Substitutions in a minibinder against a DUF3168 domain-containing protein

Target sequence: MKDLSELEFSDLVYEKLENLYKNKPILSNPNTESKFPILELHTPLKSVNLTENGFPIRSTFQISITCWNEKQRQAMKMIDKVDKKLQELNFTRTNTSPAVYDPILQKYGITITFEVCYNSITTSFNLR

Starting binder: VSEELRRQIAEAIAVYRRIHQAILAVQQSGMSQREKFRRIGELQREMMPARYVLSELHELEKQQ

Predicted complex (target, then binder):
Amino acid sequence: MKDLSELEFSDLVYEKLENLYKNKPILSNPNTESKFPILELHTPLKSVNLTENGFPIRSTFQISITCWNEKQRQAMKMIDKVDKKLQELNFTRTNTSPAVYDPILQKYGITITFEVCYNSITTSFNLR
Amino acid sequence: VSEELRRQIAEAIAVYRRIHQAILAVQQSGMSQREKFRRIGELQREMMPARYVLSELHELEKQQ
Repeated sequence: MKDLSELEFSDLVYEKLENLYKNKPILSNPNTESKFPILELHTPLKSVNLTENGFPIRSTFQISITCWNEKQRQAMKMIDKVDKKLQELNFTRTNTSPAVYDPILQKYGITITFEVCYNSITTSFNLR
Repeated sequence: VSEELRRQIAEAIAVYRRIHQAILAVQQSGMSQREKFRRIGELQREMMPARYVLSELHELEKQQ
């Protein structure tokens, strides 16, 4: 039986996505020196859904990822690739935000949000 | 292009840049990786509204 922290969860997502594009994911806003396309991994949120004797046994993790690219359509195509990778871990995409244009970077970003359930007893991610 | 829109854009850029600089400062600090992770997460949640405000104002400016 092992609880999973937000930091450990973030590391797992990074490892799953790190080879999707030439440029490795970043954990913060891109800057003028950043190379594109690139994924921005947001800090995940953890909600404990069930405890026994004060120990978390079921948790829900939520993570947002911003797909940054030169054009809006190219950023939209990145969503499909991220979906396929995270579906292998039983993640569900729960939201796709409208594209933002960053006029300083002159790039488009689309933020997508995923959720997954974690079971501390089986140490595994579950679809429901 | 209205003077109010230009002022709103300048304000939005300033907010965005301030949060970006705060994130860079956290990344360059000597704090632990866990503290960096927590602080960057808080700043990212502030950054998201700032990004949408700037993007929306940019679209309005283009229409003028």

All structures and binding effects here are model predictions, and none is an experimental finding.

Candidate 1. With Y16F, computed binding goes down sharply. Tyr16, in the binder's first helix, hydrogen-bonds to target Asn29 and Asp102 and rests against Asp102 and Ile104. Phenylalanine keeps the ring but lacks the hydroxyl, and the model cannot place this variant reliably, which suggests the hydroxyl is an anchor.

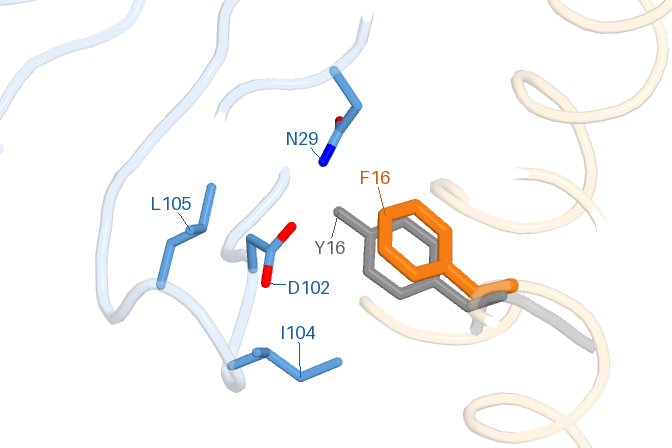
Y16F near target Asn29, Asp102 and Ile104, with the old side chain gray, the new one orange and target residues blue. Only one of the repeated predictions is pictured each time, with dashes for its possible hydrogen bonds; only those that persist from model to model count as bonds in the text.

Candidate 2. Q44T leaves predicted binding essentially unchanged. Gln44, in the binder's second helix, hydrogen-bonds to target Thr43 and the Leu27 backbone. The shorter threonine keeps only the contact with target His42, so those bonds appear dispensable here. The parent sequence retains Gln44.

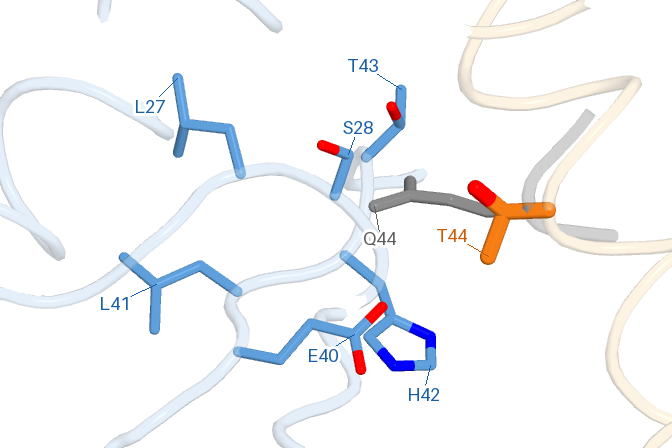
Q44T with target Leu27, His42 and Thr43.

Candidate 3. R51E makes predicted affinity fall steeply. On helix 2, binder Arg51 forms a salt bridge with target Glu40, hydrogen-bonds to Asn29 and lies against Trp68. Glutamate would bring like charges together, a plausible reason why no dependable binding arrangement emerges.

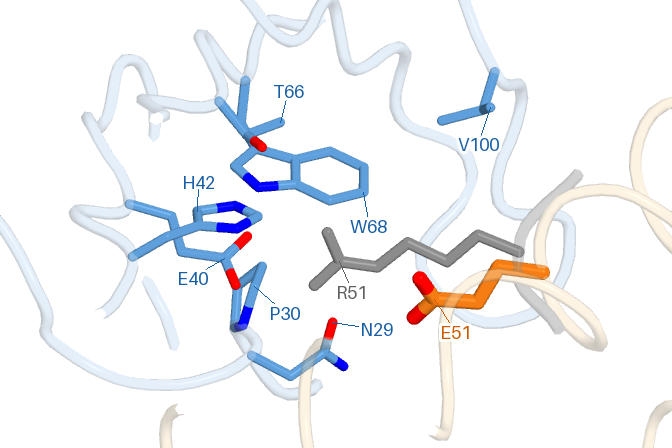
R51E, laid onto the earlier design's pose, with target Asn29, Glu40 and Trp68.

Candidate 4. Q27E improves predicted binding and becomes the parent sequence. Both side chains hydrogen-bond from helix 1 to target Ser28, and a charged carboxylate may be the better acceptor. Elsewhere, binder Ile40 meets target Ser28, Gln44 bonds to the target's Leu41 backbone, and Arg51 adds a salt bridge to target Asp102. Binder Tyr16 and Met47 lose target Asn29, and Met48 loses target Thr111.

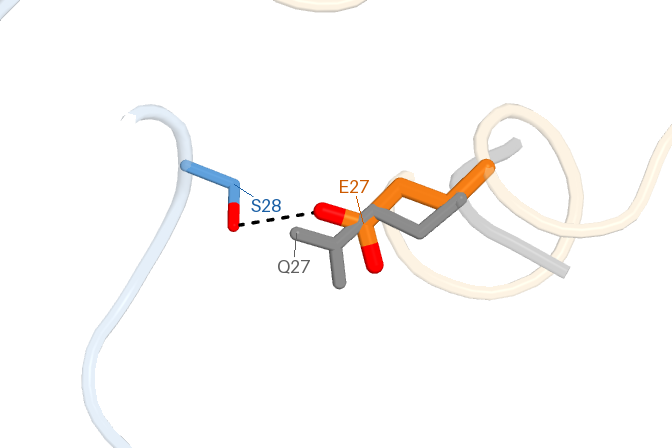
Q27E beside target Ser28.

Candidate 5. After S55Y, computed binding goes down heavily. The binder's small Ser55, on helix 2, hydrogen-bonds to the backbone of target Tyr101. Such a close approach probably leaves no room for an aromatic ring, and the variant's placement is uncertain.

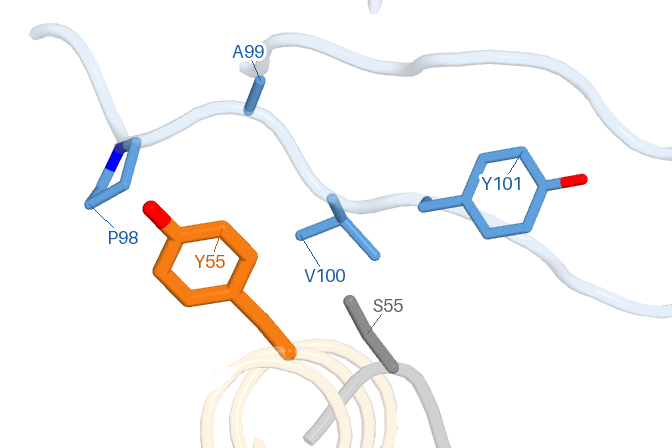
S55Y with target Val100 and Tyr101.

Candidate 6. Predicted binding is greatly reduced by Y52E. Binder Tyr52, also on helix 2, covers target Val100 and hydrogen-bonds to the Pro98 backbone. Glutamate only grazes Val100, and the bridge from binder Arg51 to target Asp102 disappears. A charged group seems a poor replacement for a ring on this largely nonpolar patch.

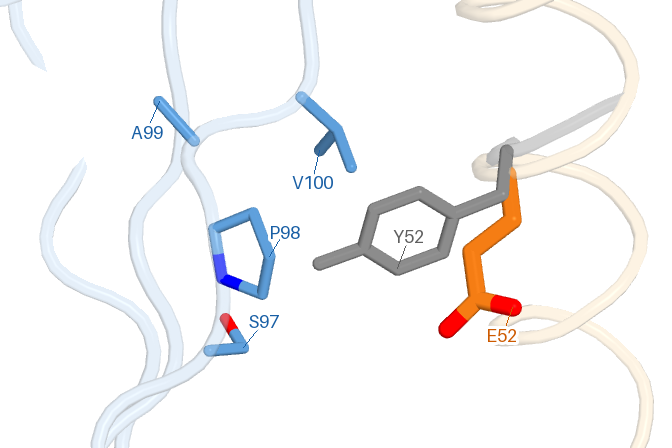
Y52E with target Pro98 and Val100.

Candidate 7. With E27R, predicted affinity falls. Arginine still hydrogen-bonds to target Ser28, so that bond alone does not explain the preference. The contacts lost with Q27E return, while binder Arg51 loses its bridge to target Asp102. Negative charge appears to suit position 27, perhaps partly through how the whole binder sits.

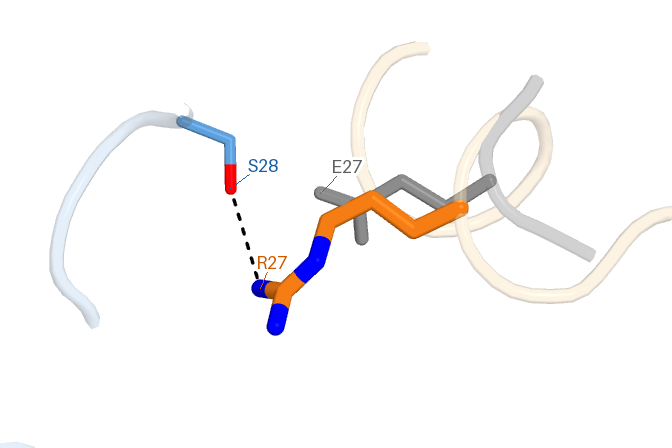
E27R beside target Ser28.

Candidate 8. R45N has no appreciable effect on computed binding. Binder Arg45 on helix 2 only brushes target Leu45, and asparagine makes no lasting contact, so there is apparently little to lose. Arg45 stays.

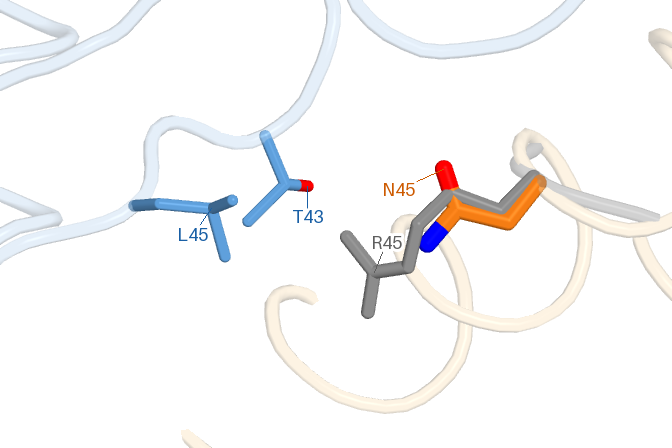
R45N near target Thr43 and Leu45.

Candidate 9. Predicted binding is about the same with H20M. On helix 1, binder His20 hydrogen-bonds to target Asn29 and touches Asn31. Methionine lies against both without the bond, which suggests that bond is not essential. The parent sequence is kept.

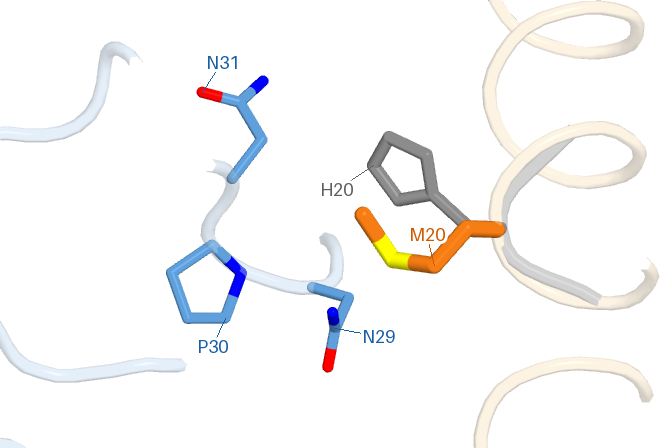
H20M with target Asn29 and Asn31.

Candidate 10. For Y16W+Q44E, computed binding goes down a long way, and the model finds no trustworthy complex. Tryptophan replaces the binder tyrosine that bonds to target Asp102 with a bulkier ring. Glutamate cannot donate hydrogen bonds as binder Gln44 can to the target backbone at Leu27, Leu41 and Thr43, and it brings negative charge near target Glu40. Either substitution could be responsible.

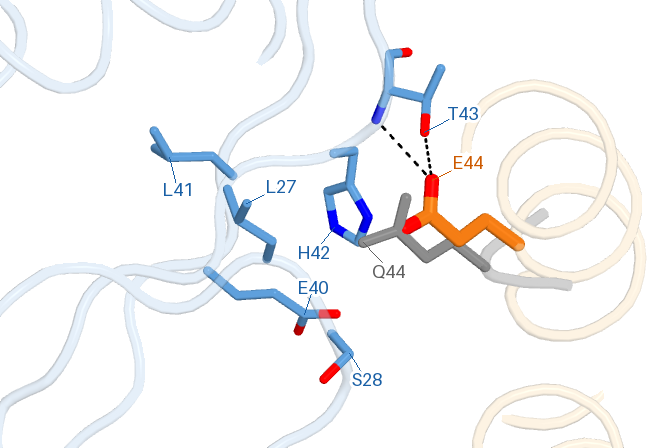
Q44E with target Leu27, Glu40, Leu41, His42 and Thr43.

Candidate 11. Y16F, now on the Glu27 parent sequence, again makes predicted affinity fall sharply. Phenylalanine still touches target Ile104 but loses Asp102 altogether. Farther away, binder Phe37 and Gln44 lose hydrogen bonds involving target Thr43 and Leu41, respectively. The hydroxyl's bond to target Asp102, present in both parents, is the likeliest reason tyrosine matters.

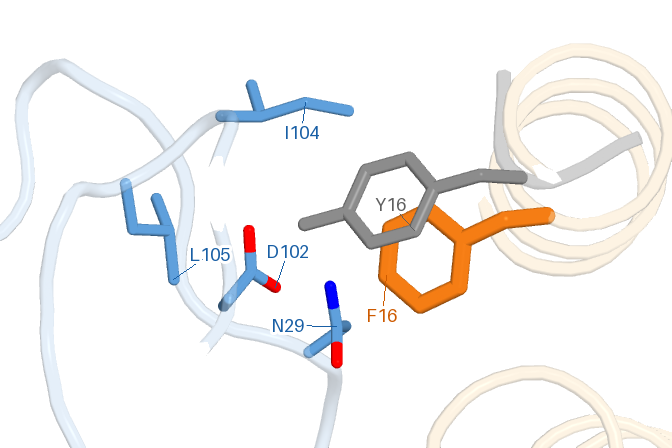
Y16F with target Asn29, Asp102 and Ile104.

Candidate 12. L54I leaves predicted binding much reduced. From helix 2, binder Leu54 fits against target Pro103 and Ile104, whereas isoleucine reaches only Pro103. Binder Arg51 also loses its bridge to target Asp102. The two side chains are equally large and similarly hydrophobic, so isoleucine's branch next to the backbone probably spoils the fit.

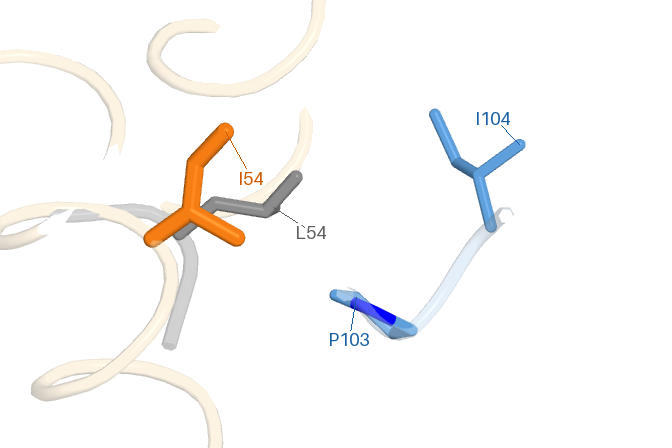
L54I with target Pro103 and Ile104.

Candidate 13. With F37Q+R51N, computed binding goes down drastically and the binder's position becomes uncertain. Binder Phe37, early in helix 2, lies against target Glu6, Leu7, Ser10, Thr43 and Pro44. Asparagine at 51 lacks the charge and reach to bridge to target Glu40 and Asp102. That would agree with R51E, but this pair cannot separate the two effects.

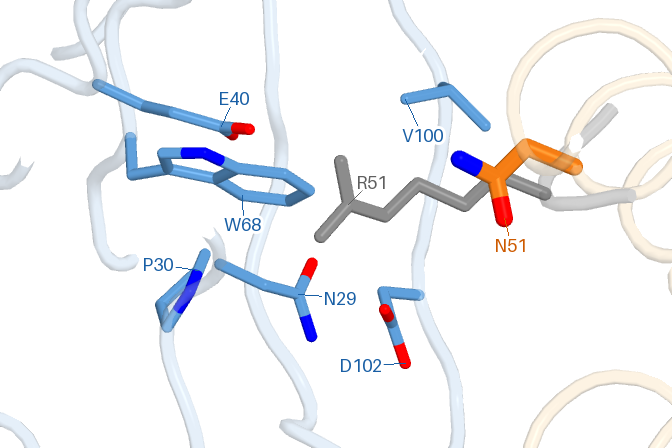
R51N, laid onto the earlier design's pose, with target Asn29, Glu40, Trp68 and Asp102.

Candidate 14. Predicted affinity rises with I13T+H20Q, and both helix 1 substitutions enter the parent sequence. Binder Thr13, like the isoleucine before it, only skims target Ile104. Gln20 gives up the bond to target Asn29 and hardly reaches Asn31. Meanwhile binder Ile23 settles against target Asn29, and Gln44 gains contact with target Ser28 and a hydrogen bond to Glu40, which binder Arg51 no longer bridges. The benefit may come from this rearrangement, and neither substitution can be credited alone.

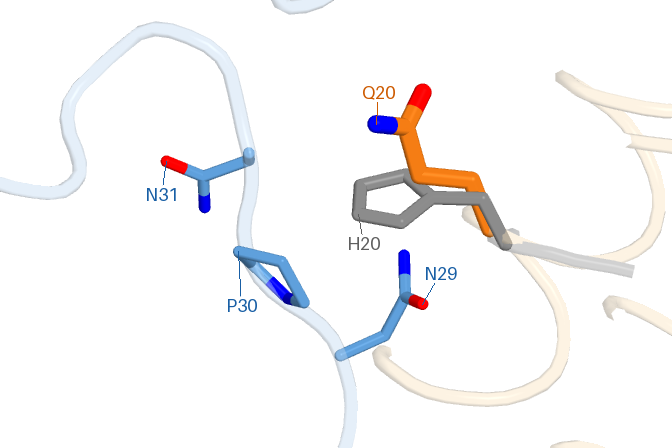
H20Q with target Asn29 and Asn31.

Candidate 15. F37A makes computed binding go up and is carried forward. Alanine gives up the binder ring's contacts around target Leu7 and Pro44, keeping just the backbone hydrogen bond to Thr43. The contacts do not explain the gain, although the ring may have been slightly crowding a partly polar surface.

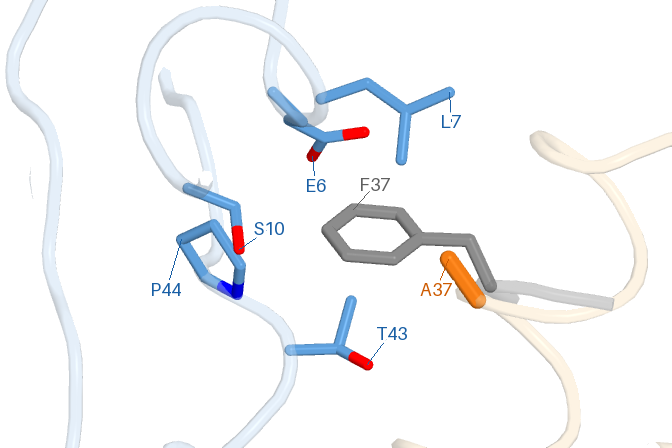
F37A with target Glu6, Leu7, Ser10, Thr43 and Pro44.

Candidate 16. R34E+E59Q leaves predicted binding practically unchanged. On binder helix 2, position 34 has only marginal contact with target Leu7 before and after, and position 59 has no persistent partner. Binder Tyr52 picks up a hydrogen bond to target Ser97 without evident benefit, and neither substitution is kept.

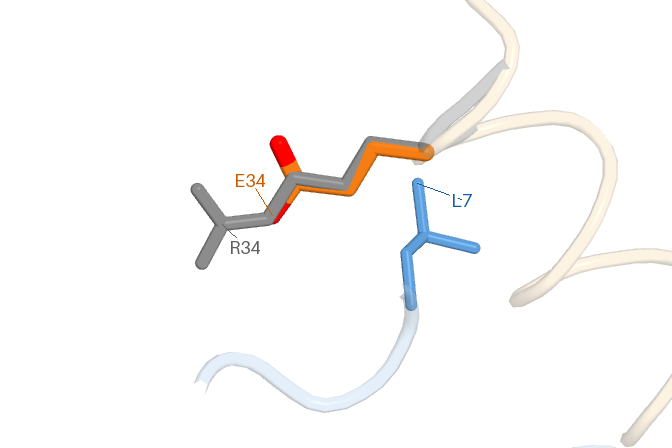
R34E near target Leu7.

Candidate 17. R34E alone also leaves computed binding about level. Glutamate, like arginine, just grazes target Leu7, so charge seems unimportant at this edge of the binder. Arg34 remains.

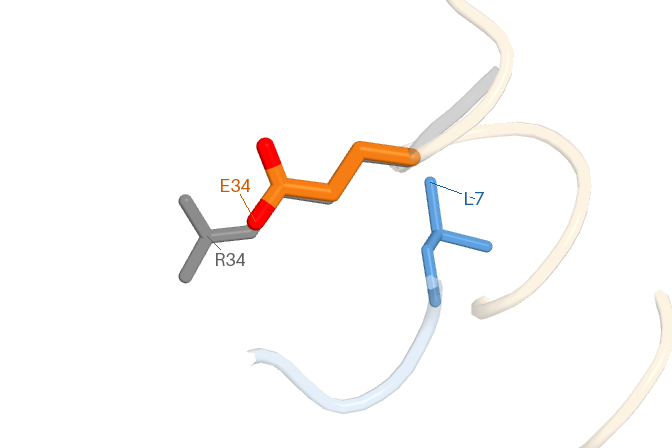
R34E beside target Leu7.

Candidate 18. With Y52D, predicted affinity falls markedly, and no reliable complex is modelled. Aspartate can neither cover target Val100 as binder Tyr52 does nor donate a hydrogen bond to the Pro98 backbone. Together with Y52E, this suggests the site disfavors acidic replacements for the ring.

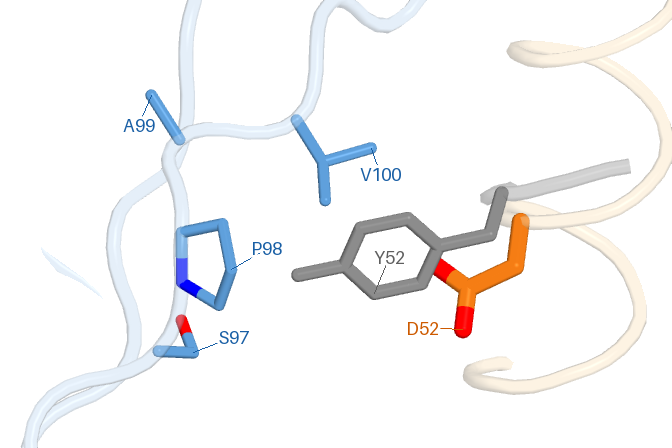
Y52D with target Pro98 and Val100.

The best design overall is candidate 15, carrying I13T+H20Q+Q27E+F37A. Its modelled interface is confident, and its predicted binding is greatly improved over the starting binder.

Final sequence: VSEELRRQIAEATAVYRRIQQAILAVEQSGMSQREKARRIGELQREMMPARYVLSELHELEKQQ

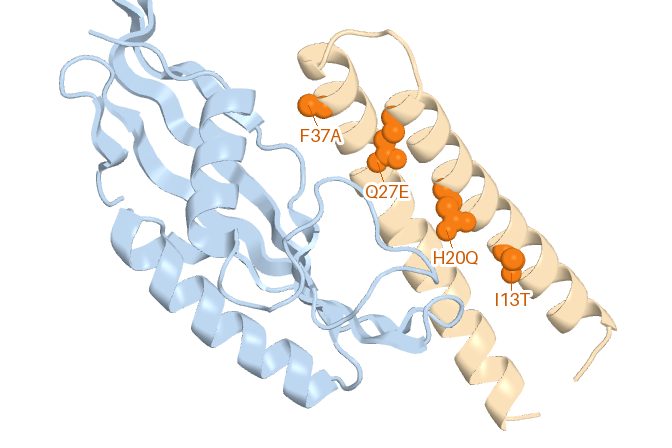
The final complex, with the target pale blue, the binder pale orange and side chains that differ from the start as orange spheres.

The predictions favor a binder that closely matches the target stretch from Pro98 to Ile104. That means tyrosine at binder position 16 to bond with target Asp102, arginine at 51 to pair with the same acid and lie against target Trp68, and tyrosine at 52 over target Pro98 and Val100. Leucine at 54 suits target Pro103 and Ile104, and a small serine at 55 reaches the target's Tyr101 backbone.

Outside that core, the predictions favor glutamate at binder position 27 beside target Ser28, alanine over phenylalanine at 37, and Thr13 with Gln20 as a pair. Binder positions 34, 45 and 59 tolerate the substitutions tried, and 44 accepts threonine in the starting design despite glutamine's hydrogen bonds. The changes to avoid, by these predictions, are removing the hydroxyl at 16, placing an acid at 51 or 52, swapping in isoleucine at 54, adding a bulky ring at 55 and putting arginine at 27.